# Fitting a nanobody to the helices of ribosomal protein S16

A surface that mixes charged and oily side chains poses an awkward problem: a binder must cover the hydrophobic parts without leaving the charges starved of hydrogen bonds. Our target, 30S ribosomal protein S16 from Fokinia, offers such a surface, a largely helical patch with glutamates beside nonpolar residues.

Target sequence: MSLKIRLARTRGKPFRIVAADVRAPRDGKFKYNLGYYNPVLNCEPSDKFKIDLEKAEFLISQGAQVSKRVAKLMSLCTEKNIIKR

Starting nanobody: QVQLVESGGGLVQPGGSLRLSCAASGFTSSTYSSGWFRQDPGKEREFVAALSAIGGYPAYADSVKGRFTISRDNAKNTLYLQMNNPKPEDTAVYYCARTKVGYNYRDPRYADYWGQGTQVTVSS

Predicted complex (target, then binder):
């Protein structure tokens, strides 16, 4: 297992959500761009927060790790879909 | 109320087959990672197989790859484990579990709900 799904800094922009080699520096190369996260405010489905959940889940099925912050974002998006009633 | 109910366990001959079922209620199983773990007496639960929530991607422990197949019937809200060519070392209590999306579903410590378990015995 060599990939980790984590936040990556982007100069003057919201964080990217990326899959990168676990040994790569935080500002280094990554293999996949899975979305973005703006920590200002909510996790509404909007321009401020988006994750390619299907791609992320595929990578996890292949052994990718997930940072605590990205795991929280993923679960929040799923929980909002579940609380429909 | 979230519930997971396993069934289909029993005695099976080496080289035969057995299918386990896990009926889920109180949640839509396709919105969680769902999987199977197994446990020998006196040991910790070990990962067997799981399906991811959204994409339905399978993952297997190395010890069962090529022999076991995990699947889900969304209309019945039921997870299955097809056990082909079982071996005596597959004898265990099998548990169904779910895990929130984004968390390590191979690690039993992250499962938030468990079934009661079903015994599978592979005769030697």
């Amino acid at each position: 297992m060599s990939l980790k799904i984590r936040l990556a800094r982007t100069r003057g922009k919201p964080f990217r959500i990326v899959a990168a080699d676990v040994r790569a520096p935080r500002d280094g190369k990554f293999k996949y761009n899975l979305g973005y996260y703006n920590p200002v405010l909510n996790c509404e489905p909007s321009d401020k927060f988006k994750i390619d959940l299907e791609k992320a889940e595929f990578l996890i099925s292949q052994g990718a790790q997930v940072s605590k912050r990205v795991a929280k974002l993923m679960s929040l998006c799923t929980e909002k879909n579940i609380i429909k009633r | 109320q979230v519930q997971l109910v396993e069934s289909g366990g029993g005695l099976v001959q080496p080289g035969g087959s057995l299918r386990l079922s896990c009926a889920a209620s109180g949640f839509t199983s396709s919105t969680y990672s769902s999987g199977w773990f197994r446990q020998d007496p006196g040991k910790e639960r070990e990962f067997v197989a799981a399906l991811s929530a959204i994409g339905g991607y399978p993952a297997y422990a190395d010890s069962v790859k090529g022999r076991f197949t995990i699947s889900r019937d969304n209309a019945k809200n039921t997870l299955y484990l097809q056990m082909n060519n079982p071996k005596p070392e597959d004898t265990a209590v099998y548990y169904c579990a779910r895990t929130k999306v984004g968390y390590n579903y191979r690690d039993p410590r992250y499962a938030d709900y468990w079934g009661q378990g079903t015994q599978v015995t592979v005769s030697s």

Every structure and effect on binding here comes from computation, not experiment. Numbering is sequential along each chain rather than following an antibody scheme. Mutations are always in the nanobody, and the residues they contact belong to the target.

1. S52N/V101R/G102I alters Ser52, which rests on the target's Glu57, Val101, which lies against Met74 and Thr78, and Gly102, which grazes a nonpolar patch around Ile60. The combination is expected to weaken binding. No reliable pose emerges, perhaps because the two larger CDR3 side chains crowd that patch.

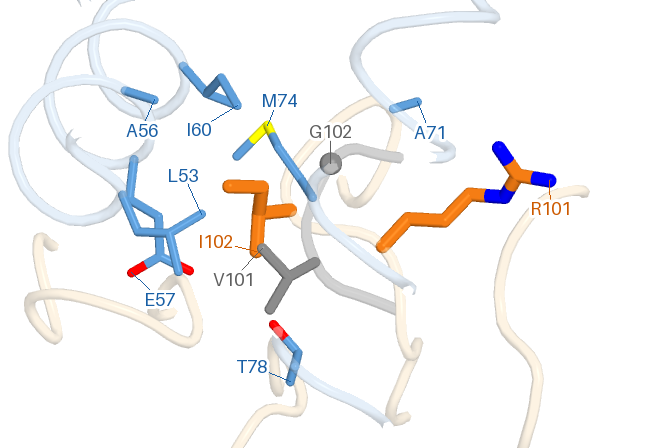
G102I and V101R overlaid on the earlier pose near target Ile60, Met74 and Thr78, with old side chains gray, new ones orange and target residues blue. The close-ups each come from a single predicted structure, whose polar contacts are dashed; only those that persist from model to model count as bonds in the text.

2. Consider G102P/Y105D, which changes the same glycine along with Tyr105, a ring that covers Ile60 and hydrogen-bonds to the Ser61 backbone. Relative to the best design so far, predicted affinity is lowered. The pose is uncertain; proline may strain the loop, and aspartate suits an isoleucine neighbor poorly.

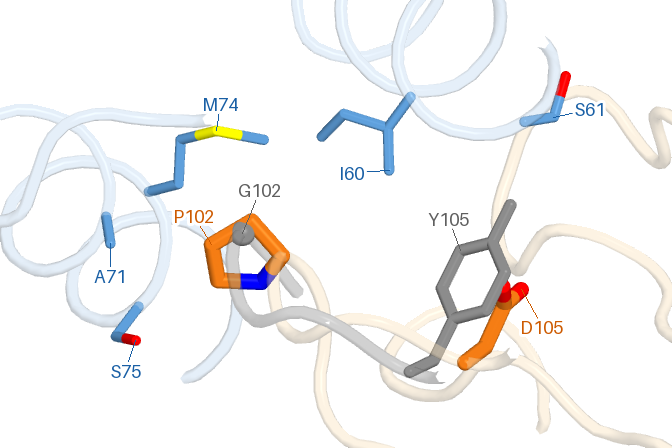
G102P and Y105D near target Ile60, Ser61 and Met74.

3. Next is I54Q/Y105K/R106H. The nanobody's Ile54 contacts Leu53 and Glu57, Tyr105 covers Ile60, and Arg106 hydrogen-bonds to the backbone of Ile60 and Ser61. The mutant is modelled as a looser binder. It has no dependable pose, plausibly because hydrophobic cover and arginine's reach disappear together.

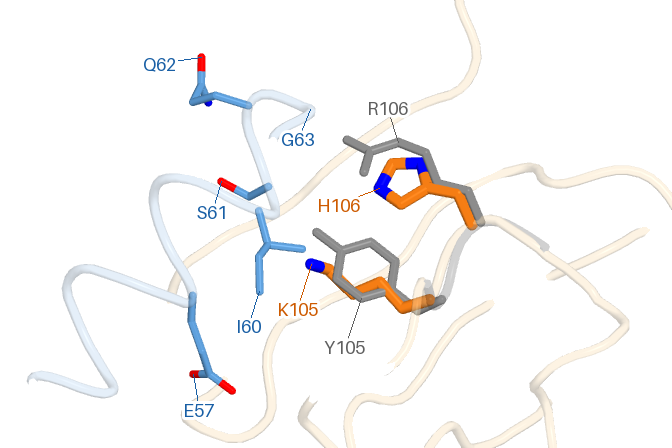
R106H and Y105K overlaid on the earlier pose near target Ile60 and Ser61.

4. T31H/G55F/K100N replaces Thr31, which touches Thr78 and Ile82, Gly55, whose backbone bonds to the target's Glu57, and Lys100, salt-bridged to Glu79. Predicted affinity stands far above that of the best design so far, and all three mutations carry forward. Phe55 keeps the backbone bond and spreads over the target's Leu53, Glu54 and Glu57, while His31 retains threonine's contacts. Ser52 gains a hydrogen bond to Glu57, though the salt bridge and Tyr105's hydrogen bond vanish. The added ring is the likeliest benefit, but it is not tested alone.

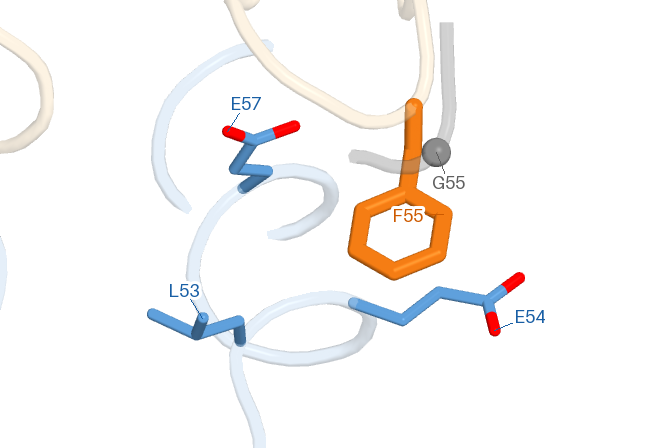
G55F beside target Leu53, Glu54 and Glu57.

5. A53V/F55Y/P58L changes that ring, the nanobody's Ala53, backbone-bonded to the target's Glu57, and its Pro58, which skims Ser61. It is expected to weaken binding greatly. With no trustworthy pose the cause is unclear, though added bulk or the loss of proline could reshape CDR2.

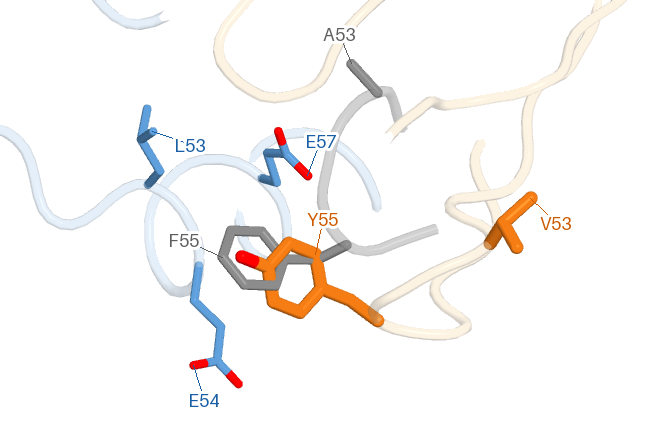
F55Y and A53V near target Leu53, Glu54 and Glu57.

6. Consider S52T/I54R/Y103S/P108A. Ser52 bonds to the target's Glu57, Ile54 touches Leu53, Glu57 and Thr78, Tyr103 leans on Ala71, and Pro108 has no lasting contact. Computed affinity is raised, making this the best design so far. Thr52 preserves the hydrogen bond, and Arg54 keeps its backbone bond to Glu57 while contacting Leu53 and Asn81. Neither Ser103 nor Ala108 holds the target. A positive charge may suit this acidic neighborhood, but the contacts do not settle the reason.

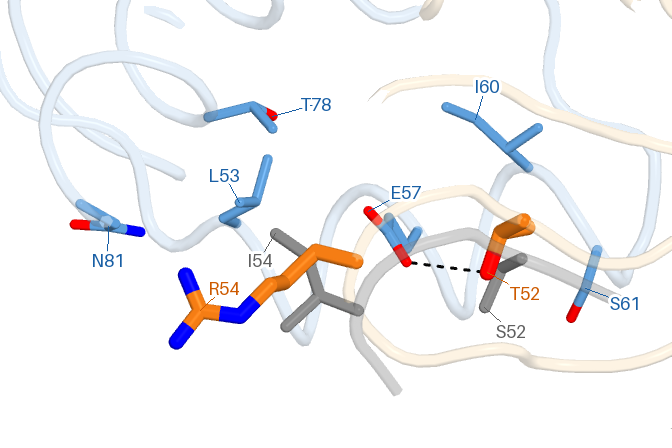
I54R and S52T among target Leu53, Glu57 and Asn81.

7. R54T/G56N/Y57G/G102R replaces the new arginine, two glycines with only glancing contacts, and the nanobody's Tyr57, which lies across the target's Glu54, Glu57 and Phe58 and hydrogen-bonds to Glu54. The result is a much looser binder in the prediction. No clear pose is found. Stripping away the ring probably hurts, and both glycines may need to stay small or flexible.

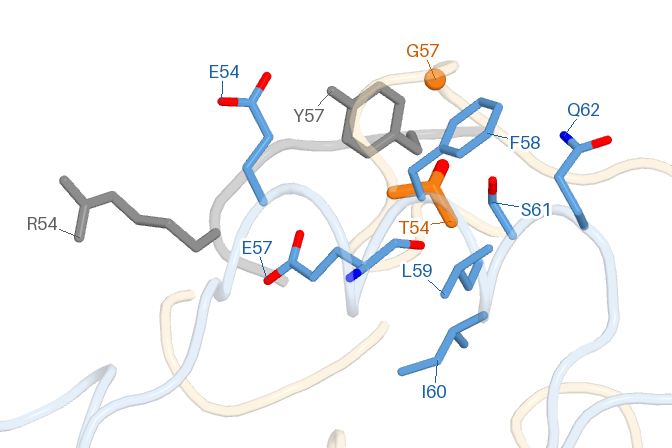
R54T and Y57G overlaid on the earlier pose near target Glu54, Glu57 and Phe58.

8. F55W/Y57S changes both CDR2 rings, which together cover the target's Leu53, Glu54, Glu57 and Phe58. Modelled affinity stands far below that of the best design so far. The placement is unreliable, suggesting that a larger ring at 55 either fits badly or cannot make up for a missing one at 57.

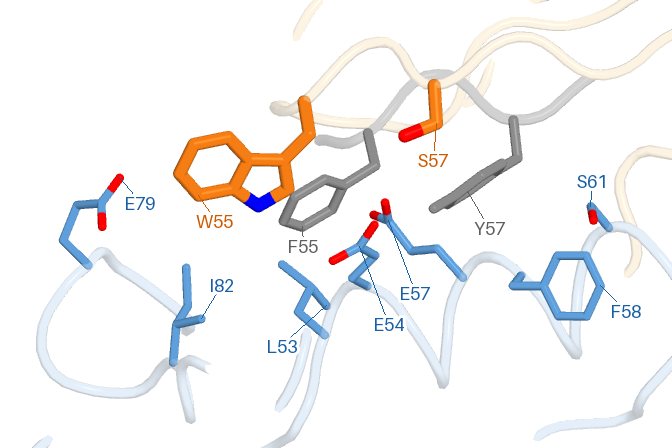
F55W and Y57S near target Leu53, Glu54, Glu57 and Phe58.

9. R54H/F55Y swaps the two nanobody residues that touch Leu53 and bond through their backbones to the target's Glu57. It is expected to leave binding about as is, and is not kept. His54 loses the Asn81 contact, while Tyr55 reproduces phenylalanine's contacts. Tyrosine therefore seems acceptable here, which points to A53V or P58L as the trouble in mutant 5.

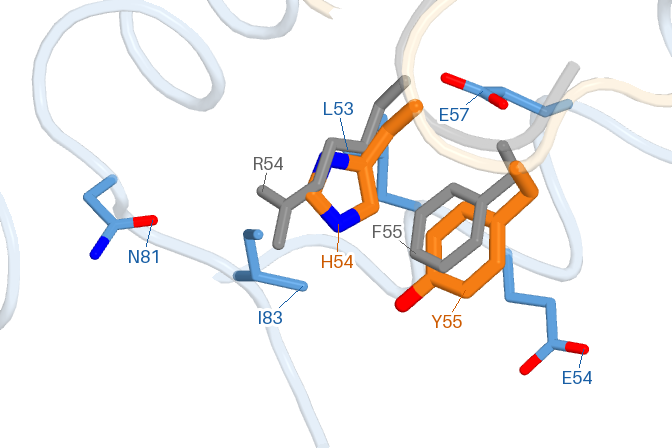
F55Y and R54H near target Leu53, Glu54, Glu57 and Asn81.

10. Consider P58T/R106K, where the proline brushes Ser61 and the arginine bonds to the backbone of Ile60 and Ser61. Predicted affinity is lowered. Thr58 touches as lightly as proline did, but Lys106 makes no lasting contact. Arginine's forked tip probably reaches backbone carbonyls at this helix end in a way lysine cannot, though losing proline could also matter.

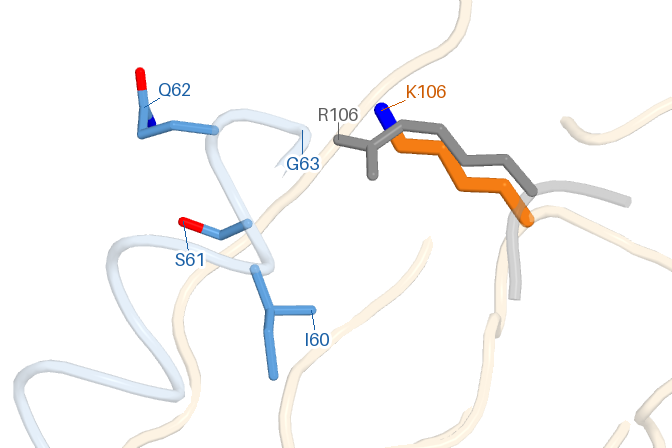
R106K near target Ile60, Ser61 and Gly63.

11. In A53S/F55G, the nanobody's Ala53 now only grazes the target's Glu57, while Phe55 covers it along with Leu53 and Glu54. The mutant is computed to be a far looser binder. The pose shifts: nanobody residues 52 and 54 switch their hydrogen bonds from Glu57 to Glu54, Ser33 and Ser53 take up Glu57, and Tyr57 loses its bond. New polar contacts apparently cannot replace the ring's packing.

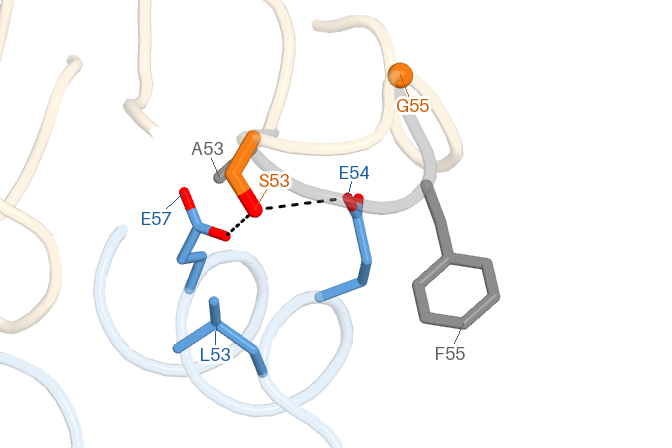
F55G and A53S near target Leu53, Glu54 and Glu57, with the old binder overlaid on the new pose.

12. H31D/T52R/F55N/Y57D replaces His31, which touches Thr78, Thr52, bonded to the target's Glu57, and both CDR2 rings. Predicted affinity stands far below that of the best design so far. No credible pose remains, probably because the aromatic cover is gone and an aspartate is placed by the glutamates.

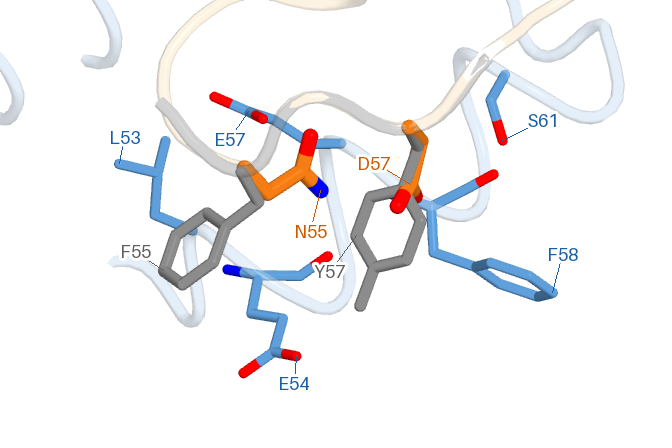
Y57D and F55N overlaid on the earlier pose near target Glu54, Glu57 and Phe58.

13. R54I/F55A removes the arginine touching Leu53 and Asn81 and the ring beside it. It is expected to weaken binding. Ile54 regains its former contacts and the backbone bonds to the target's Glu57 survive, but Ala55 packs only against the target's Glu54. Small gains at the nanobody's Ala53 and Val101 seem insufficient to offset the lost ring.

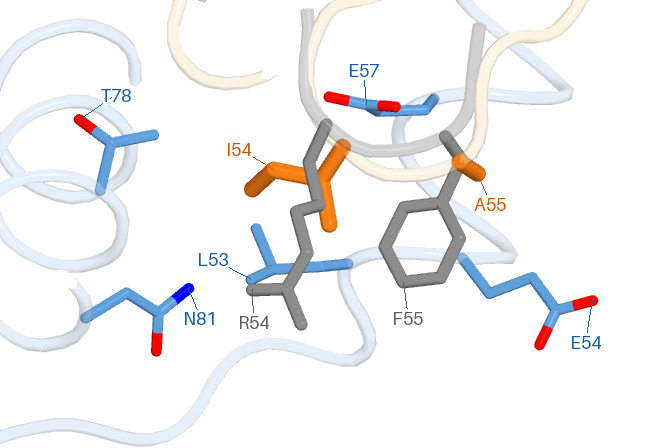
R54I and F55A near target Leu53, Glu54, Glu57 and Thr78.

14. Consider S30G/Y57F. Ser30 has no lasting contact, while Tyr57 both packs on and hydrogen-bonds to the target's Glu54. Modelled affinity is raised, and both mutations are kept. Phe57 retains all the packing, so the hydroxyl looks dispensable. Gly30 stays off the target, but Arg54 gains a salt bridge to Glu79 and Val101 meets Ser75, hinting at a subtle resettling that either mutation could cause.

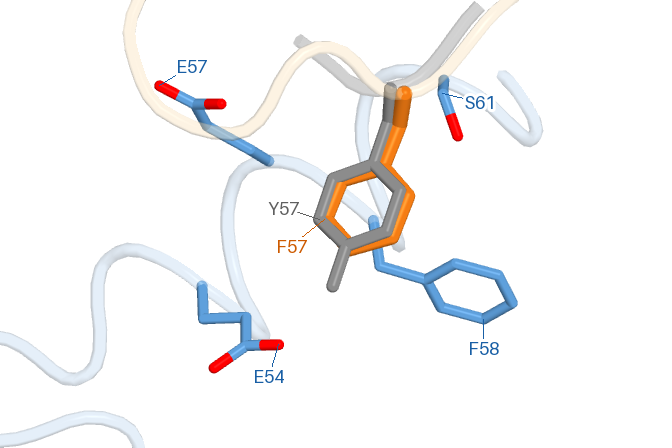
Y57F against target Glu54, Glu57 and Phe58.

15. T52K/F55H changes Thr52, which bonds to the target's Glu57 and touches Ser61, and the ring over Leu53. The prediction is a much looser binder, without a convincing pose. Despite its attractive charge, lysine may be too long here, and histidine may be too polar to stand in for phenylalanine.

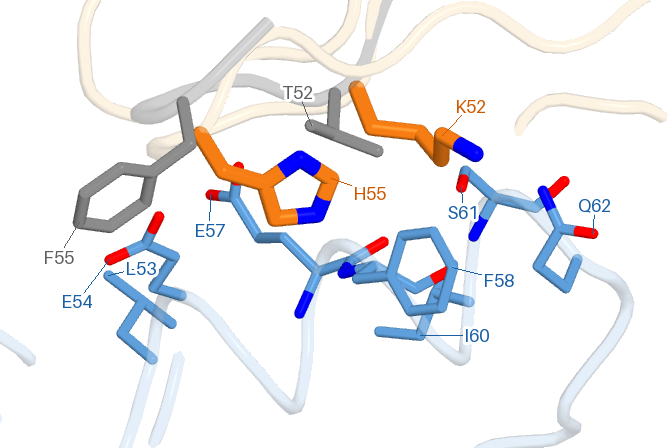
F55H and T52K overlaid on the earlier pose near target Leu53, Glu57 and Ser61.

16. H31V/F55N replaces His31, now just skimming Met74, Ser75 and Cys77, and Phe55, spread over the target's Leu53, Glu54 and Glu57. Computed affinity stands far below that of the best design so far. The pose is again uncertain. Since His31 touches so little, the ring's loss is the likelier cause.

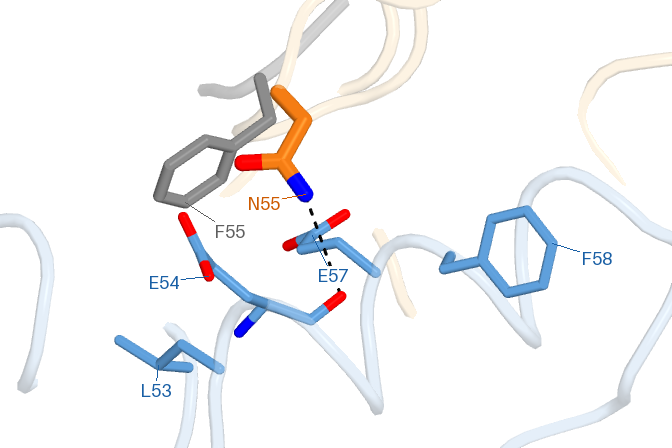
F55N near target Leu53, Glu54 and Glu57.

The best design overall is mutant 14, which also carries the mutations of mutants 4 and 6. It has a confidently modelled interface and is predicted to bind far better than the starting nanobody.

Final sequence: QVQLVESGGGLVQPGGSLRLSCAASGFTSGHYSSGWFRQDPGKEREFVAALTARFGFPAYADSVKGRFTISRDNAKNTLYLQMNNPKPEDTAVYYCARTNVGSNYRDARYADYWGQGTQVTVSS

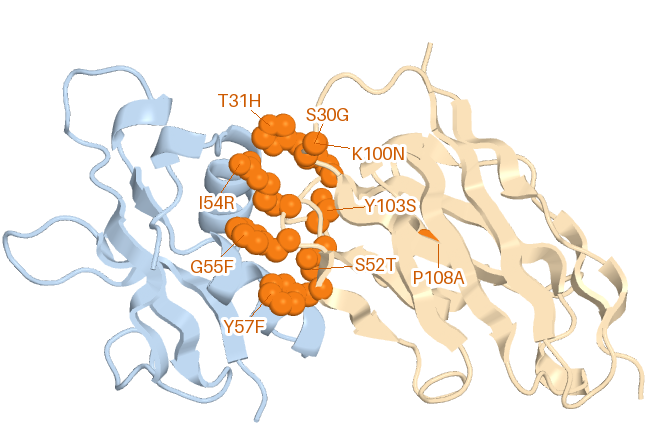
The final complex, with the target pale blue, the nanobody pale orange and side chains that differ from the start shown as orange spheres.

What does this target want? The predictions favor a CDR2 that both hydrogen-bonds to the target's Glu57 and covers the surrounding helix. That means a small hydroxyl side chain at nanobody position 52, backbone bonds from 54 and 55, and phenylalanine or tyrosine at both 55 and 57, lying over the target's Leu53, Glu54, Glu57 and Phe58. Arginine at 54 adds a salt bridge to Glu79, though histidine seems tolerable. In CDR3, they favor keeping Val101 against Met74, Tyr105 over Ile60, and Arg106 on the backbone of Ile60 and Ser61.

The predictions disfavor small or strongly polar replacements for the rings, long side chains at 52, replacing Gly102, and shortening Arg106. Because these mutations always came in combination, the recurring patterns deserve more trust than any single substitution.